# Minibinder mutations against a thermonuclease family protein

The binder covered a patch of strands, helices and loops on a thermonuclease family protein from Betaproteobacteria, where hydrophobic side chains lay beside polar and charged ones. It was a helical minibinder of 71 residues. All structures and binding effects described here were computed, not measured.

Target sequence: MQGTWPRCGVHAFALLLAWTLALSWSTAFATSLVGTVVGVSDGDTVTVLDEQHVRHVIRLAGIDAPEKGMPFGQRSKQHLSDLVFGRHVEIDGDKLDRYRRRVGIVRVNGQDANLAQVHAGLAWHYREYEREQTPQDRQTYREAEVQARQAERGLWVDAQPQAPWDWRRQRKQERR

Starting binder sequence: SLSKEEFLKKAKEDLEKSVDDEELRKKIYEKLKKSPNPSKDFPKMLREDEEFRKLMVKAFDLAYEKAEEEQ

In silico complex, binder last:
């Protein structure tokens, strides 16, 4: 009933510049997605325009980036935008989350942008997602976070940065 | 599919609704007008025209902020 906590604004037409909505092509369902990034909402959410001119909101799999109002939220968004905005990408993943976003790995010329966010210290490896990752990806993402912590990159200049899931829980409690 | 004229009319309307920066709107619109088929060319323009891409990043950010404030 009141399920707009994730700021379904990303989903709910925050992108009023969506002139591609006027294109009436048949959509084909595909297990992988190829297209152009036409929006970056935050450090773990992008919008991809596919070859049939259909928009897809992509939640970057395996990571959780600081929210807009958190320390490094804007830097995390900007870093992702520098990596992917306007570029041709392949999205590895076809599942939808509970907010109807496609969950996947965003690849630019084969390079994993999700992992790049973790390696830069601009997102956490998202432990709740580990069950859905391959053993190789699970290990790679864990190691990238360890390296970012050891190098004190981004978030890790703070010995105890607040995690996004804790920040979201605290905000929910404060609205009582 | 949309003609160039139909696309440009829609783009102008969307920009005016979503982007409160008149100079930015004009720059984006002028770029779209130069394309022979902006509906088809839009992804290519984002990939190949760095100036257009930077304009669109800024426009997207302004539109997103406005939508959050209103909702």
């Amino acid at each position: 009933m009141q399920g707009t906590w994730p700021r379904c604004g990303v989903h709910a037409f925050a992108l009023l510049l969506a002139w591609t909505l006027a294109l009436s092509w048949s959509t084909a369902f595909a297990t992988s997605l190829v297209g152009t990034v036409v929006g970056v909402s935050d450090g773990d959410t992008v919008t991809v325009l596919d070859e049939q001119h259909v928009r897809h909101v992509i939640r970057l799999a395996g990571i959780d980036a600081p929210e807009k109002g958190m320390p490094f939220g804007q830097r995390s968004k900007q870093h992702l935008s520098d990596l992917v905005f306007g570029r041709h990408v392949e999205i590895d993943g076809d599942k939808l989350d509970r907010y109807r976003r496609r969950v996947g790995i965003v690849r630019v010329n084969g390079q994993d942008a999700n992992l790049a966010q973790v390696h830069a210290g601009l997102a956490w490896h998202y432990r709740e997602y580990e069950r859905e990752q391959t053993p190789q990806d699970r290990q790679t993402y864990r190691e990238a976070e360890v390296q970012a912590r050891q190098a004190e990159r981004g978030l890790w200049v703070d010995a105890q940065p607040q995690a996004p899931w804790d920040w979201r829980r605290q905000r929910k409690q404060e609205r009582r | 599919s949309l003609s160039k004229e139909e696309f440009l009319k829609k783009a102008k309307e969307d920009l005016e609704k979503s982007v409160d920066d008149e100079e930015l709107r004009k720059k984006i619109y002028e770029k779209l007008k130069k394309s022979p088929n902006p509906s088809k060319d839009f992804p290519k323009m984002l990939r190949e025209d760095e100036e257009f891409r930077k304009l669109m990043v800024k426009a997207f950010d302004l539109a997103y902020e406005k939508a959050e404030e209103e909702q």

At the start, binder helix 3 rested on target T36 and V38. Helix 4 covered target V10, G39, V40, S41 and F85 and formed salt bridges with target K68 and K77. Each mutant was made from, and compared with, the reference, meaning the best design up to that point.

## F60M

F60M was evaluated for its predicted effect on binding, and the call was unfavorable. Binder F60, in helix 4, had lain against target G39 and V40, whereas the mutant could not be placed reliably. A flat ring probably suited this strand better than a flexible chain. F60 was kept.

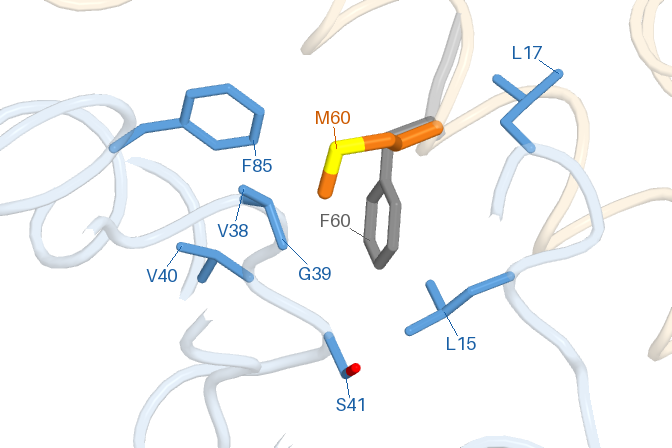
F60M laid onto the reference pose, with the old side chain gray, the new one orange and target residues, including G39, V40 and F85, blue. In every panel, a dashed line is a polar contact in that particular model; the text follows the consensus of the predictions, so the two can differ.

## R47L

R47L appeared detrimental to modelled binding. Binder R47, in helix 3, had only grazed target T36, G86 and H88, yet leucine left the binding mode uncertain. This fairly polar patch may have preferred a side chain capable of hydrogen bonding. R47 stayed.

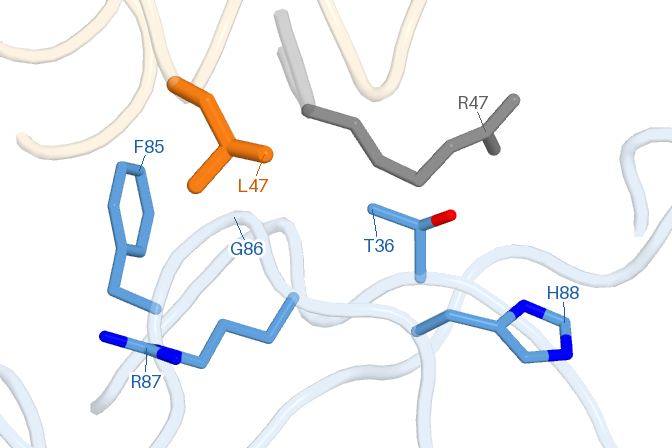
R47L beside target T36, G86 and H88.

## L46I

L46I weakened predicted affinity for the target. Binder L46, in helix 3, had nestled against target T36 and V38, and no convincing complex emerged with isoleucine. The two residues are equal in size, so branching nearer the backbone may have spoiled the fit. The mutation was dropped.

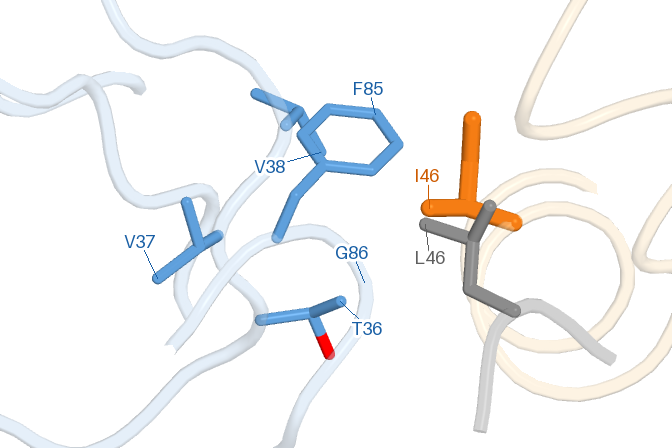
L46I beside target T36 and V38.

## L46D

For L46D, the computed verdict on binding was unfavorable. Leucine's packing against target T36 and V38 gave way to an ill-defined arrangement. Together with L46I, this suggested a need for both the shape and the hydrophobicity of leucine, which was retained.

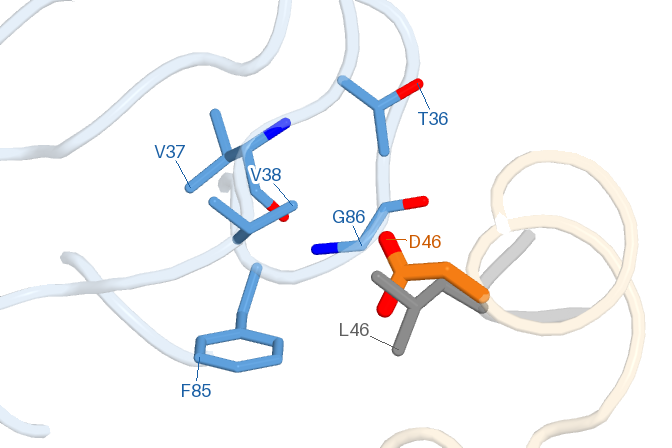
L46D laid onto the reference pose, near target T36 and V38.

## V57K

V57K appeared beneficial to predicted binding and became the reference. Valine, in helix 4, had touched only target F85. Lysine kept that contact, reached target S81 and formed a salt bridge with target D82, the likely source of the gain. The binder also shifted, bringing its P43 against target H53, its R53 against target G86 and its R47 into a hydrogen bond with target T36.

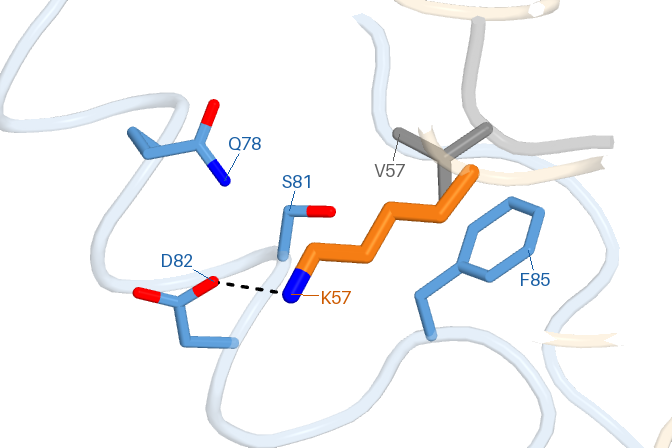
V57K beside target S81, D82 and F85.

## F60W+Y64D

F60W+Y64D greatly improved predicted affinity, and both mutations were carried forward. Tryptophan kept phenylalanine's contacts with target F13, G39 and V40, added V10, V38 and F85, and hydrogen-bonded to the V40 backbone. A turn further along helix 4, tyrosine had leaned on target S41, K68 and K77, whereas aspartate formed salt bridges with both lysines. Binder D14 lost contact with target W19. Both the larger ring and the charge pairing plausibly helped, but neither was tested alone.

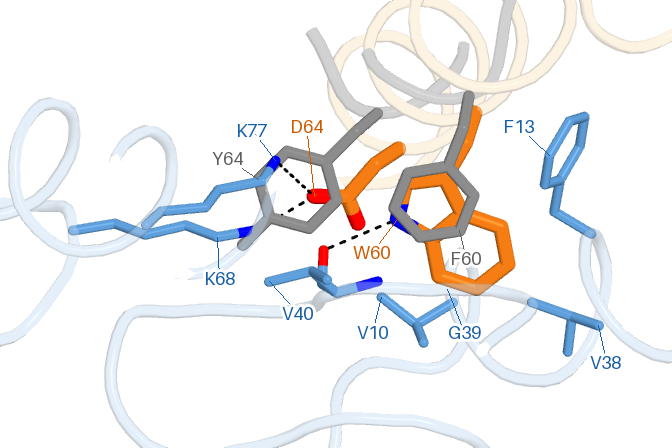
F60W+Y64D among target F13, G39, V40, K68 and K77.

## P43L+A63I

P43L+A63I was assessed for binding, and the prediction was strongly unfavorable. Binder position 43, in helix 3, traded target H53 for L49. Position 63, in helix 4, went from brushing target F13 to pressing on A12. Binder L46 lost target T36, although binder D14 and M56 gained contacts with target W19 and L16, respectively. Added bulk at either site may have unsettled the fit, and neither mutation was kept.

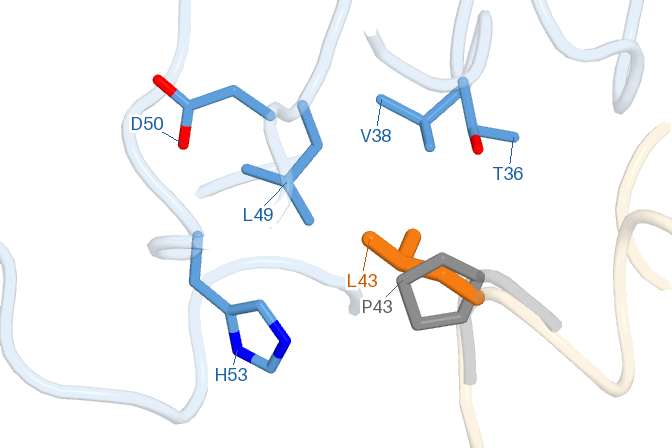
P43L beside target T36, L49 and H53.

## D14N

D14N looked detrimental to computed binding and was set aside. Binder D14, in helix 1, had lightly touched target L16. Asparagine made no lasting contact, while binder E68 gained a hydrogen bond to target Q74. These small changes did not explain the decline.

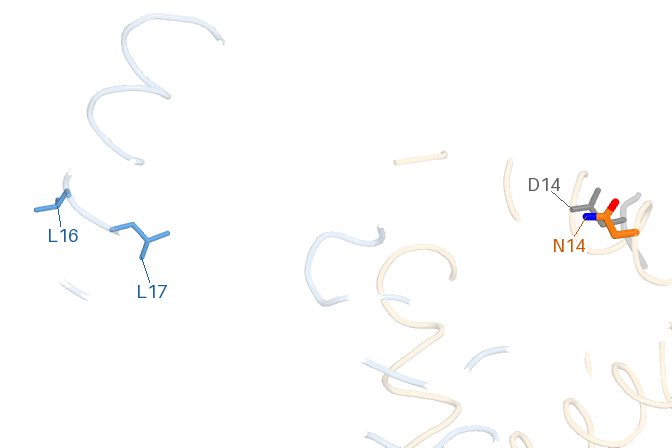
D14N near target L16 and L17.

## V19M

V19M left predicted affinity about as it was, and the reference stood. Both valine and methionine merely skimmed target F13 from a binder loop, suggesting that this position contributed little. Elsewhere, binder A11 met target L16 and binder F7 parted from target W19.

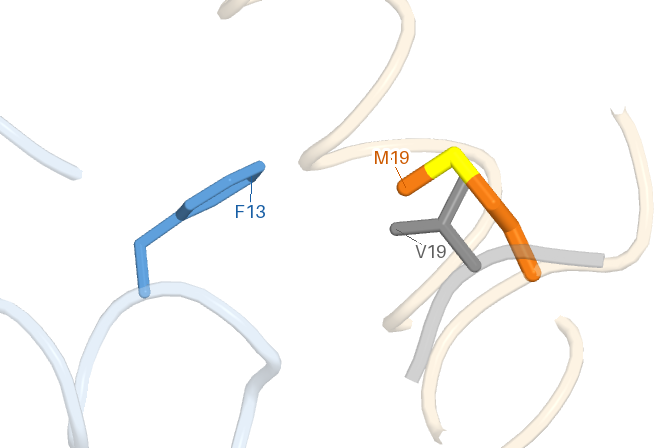
V19M near target F13.

## K57T

The call on K57T was strongly unfavorable for modelled binding. Lysine had lain along target S81 and F85 and paired with D82, while the mutant had no dependable placement. Threonine, short and uncharged, presumably could not replace that salt bridge. K57 remained.

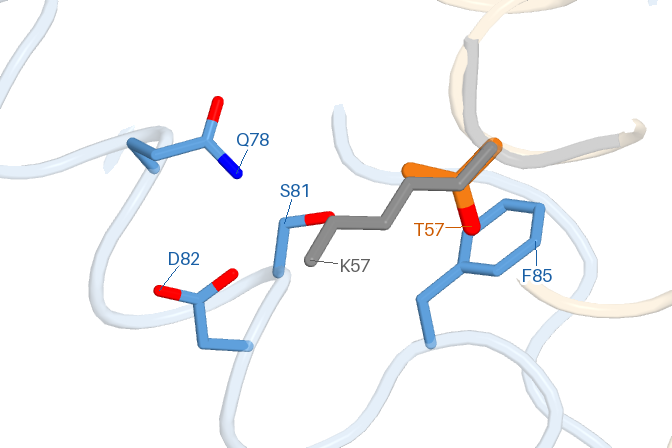
K57T laid onto the reference pose, near target S81, D82 and F85.

## R47Q+A67D

R47Q+A67D appeared to benefit predicted binding and became the reference. Like arginine, glutamine hydrogen-bonded to target T36 and rested on H88. Binder position 67, in helix 4, had no consistent contact before or after. The contacts thus left the gain unexplained. A more negative binder may have suited a site bearing target K68, K77 and R87, but neither mutation could be credited alone.

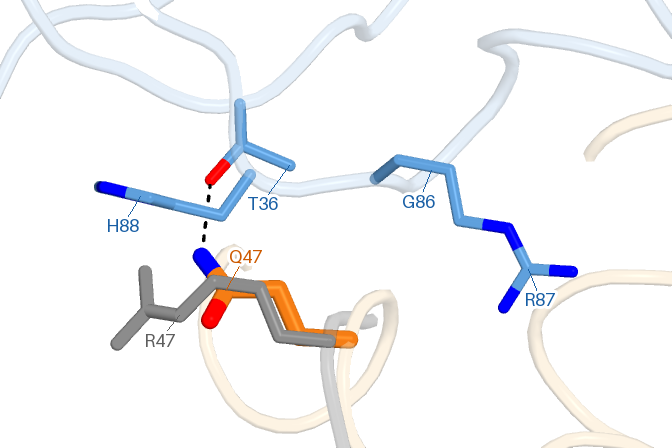
R47Q beside target T36, R87 and H88.

## K57I+D61Y

K57I+D61Y sharply weakened expected affinity and was discarded. In helix 4, binder K57 had paired with target D82, and binder D61 with target K77. With both charges removed, the complex could not be modelled with confidence. Loss of the salt bridges was a likely cause, though each mutation's share was unknown.

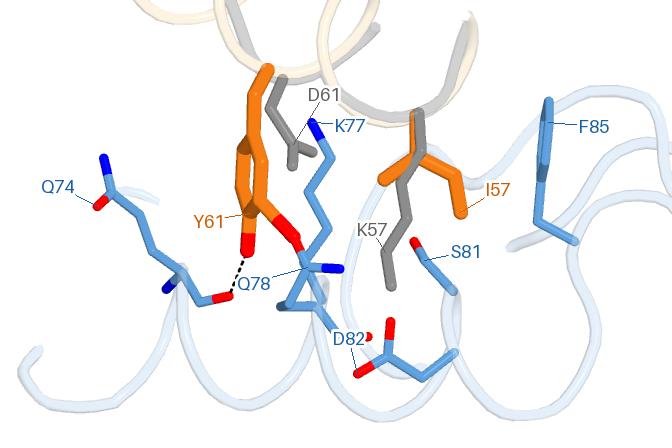
K57I+D61Y beside target K77, D82 and F85.

## S1M+P43L

S1M+P43L was judged unfavorable for predicted binding and was not kept. The binder's first residue, previously free of stable contacts, grazed target L21, while position 43 left target H53 for T36 and L49. The binder moved, its S18 meeting target H11 and its W60 meeting target A12. Both mutants containing P43L had fared badly, which hinted that proline helped seat helix 3, although P43L was never isolated.

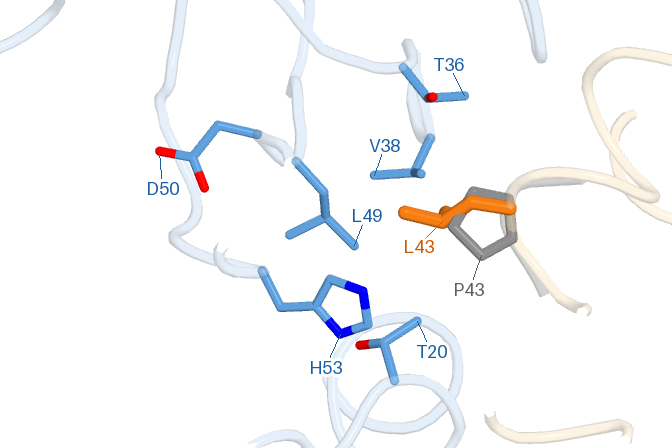
P43L among target T36, V38, L49 and H53.

## D14L+L15V

D14L+L15V appeared harmful to modelled binding, so the reference was unchanged. Binder D14 had rested on target L16 in this reference, whereas leucine only brushed target L15. Binder position 15 had no persistent target contact in either model. Losing the aspartate or placing valine, a poor helix former, in helix 1 could have been responsible.

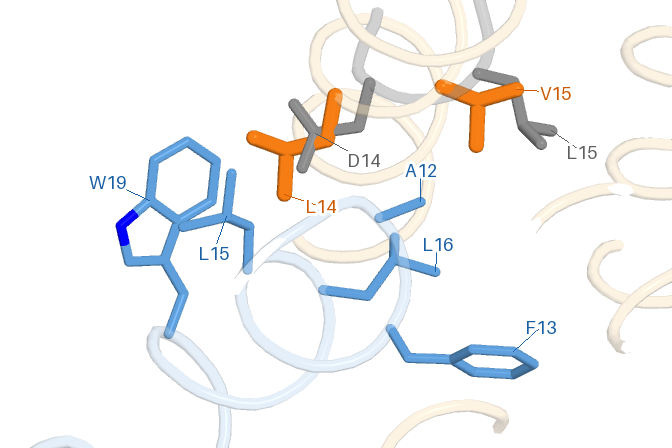
D14L+L15V near target F13, L15 and L16.

## R53T+K57N

R53T+K57N greatly reduced computed affinity and was dropped. Binder R53, in helix 4, had covered target F85 and G86 despite the like charge of target R87 nearby, and binder K57 had bridged to target D82. The mutant found no well-defined position. Its shorter, neutral side chains probably sacrificed packing as well as the salt bridge.

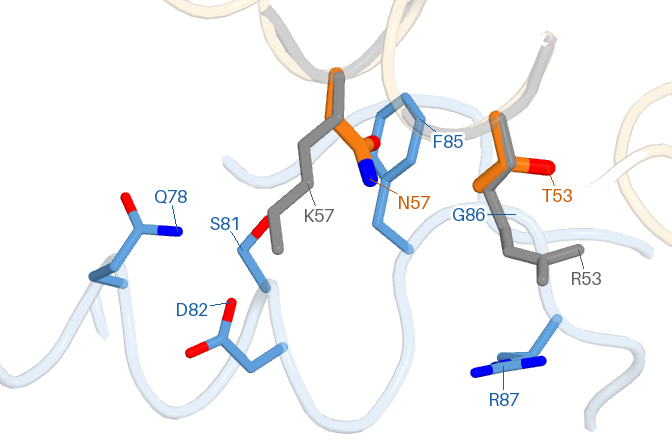
R53T+K57N laid onto the reference pose, near target D82, F85, G86 and R87.

## D14E+R53P

For D14E+R53P, the binding prediction was strongly unfavorable, and neither mutation was retained. Binder D14 had contacted target L16, and binder R53 target F85 and G86, but the mutant's orientation was unresolved. Proline may have distorted helix 4, although an effect of the glutamate could not be excluded.

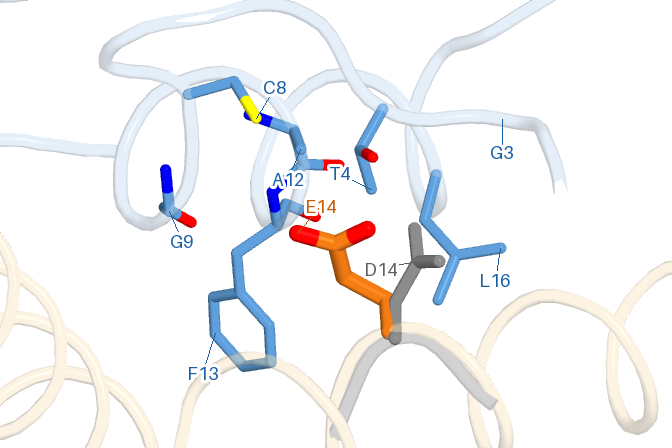
D14E laid onto the reference pose, near target A12, F13 and L16.

## D64Q

D64Q improved predicted affinity and was adopted. Aspartate's salt bridges with target K68 and K77 gave way to packing against target S41 and hydrogen bonds to the S41 backbone and to K77. Glutamine's longer reach and its ability to both donate and accept hydrogen bonds may have outweighed the lost charge.

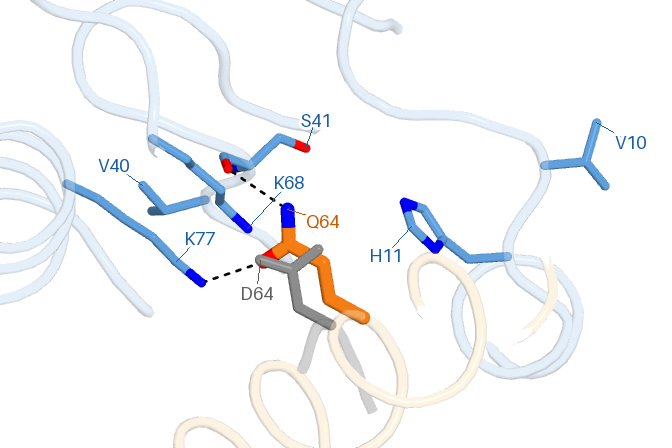
D64Q beside target S41, K68 and K77.

## R47Q+V57K+F60W+Y64Q+A67D

The best design carried these five mutations relative to the start and was predicted to bind far better, with a confidently modelled interface.

Final binder sequence: SLSKEEFLKKAKEDLEKSVDDEELRKKIYEKLKKSPNPSKDFPKMLQEDEEFRKLMKKAWDLAQEKDEEEQ

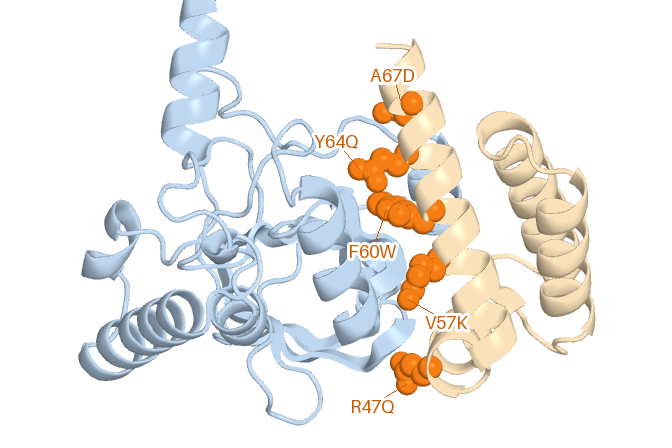
The whole final complex, with the target pale blue, the binder pale orange and the side chains that differ from the start as orange spheres.

## What the predictions favored

Binder helix 4 carried much of the interface. The predictions favored a large aromatic residue at position 60, where tryptophan covered target F13, G39, V40 and F85 and bonded to the V40 backbone. Around it they favored lysine at 57 opposite target D82 and glutamine at 64 between target S41 and K77. The best design also kept acidic residues at 61 and 68, facing target K77 and K68, and a long side chain at 53 over target F85 and G86.

In binder helix 3, the preferred residues were leucine at 46, a polar side chain at 47 able to bond to target T36, and probably proline at 43. Helix 1 lay against target A12, F13, L16 and W19 and fared best with aspartate at binder position 14.

On the binder, the predictions argued against removing the ring at 60 or the positive charge at 57, reshaping or charging position 46, and making 47 hydrophobic. Paired mutations gave less direct warnings against leucine at 43, proline at 53 and loss of the acid at 61.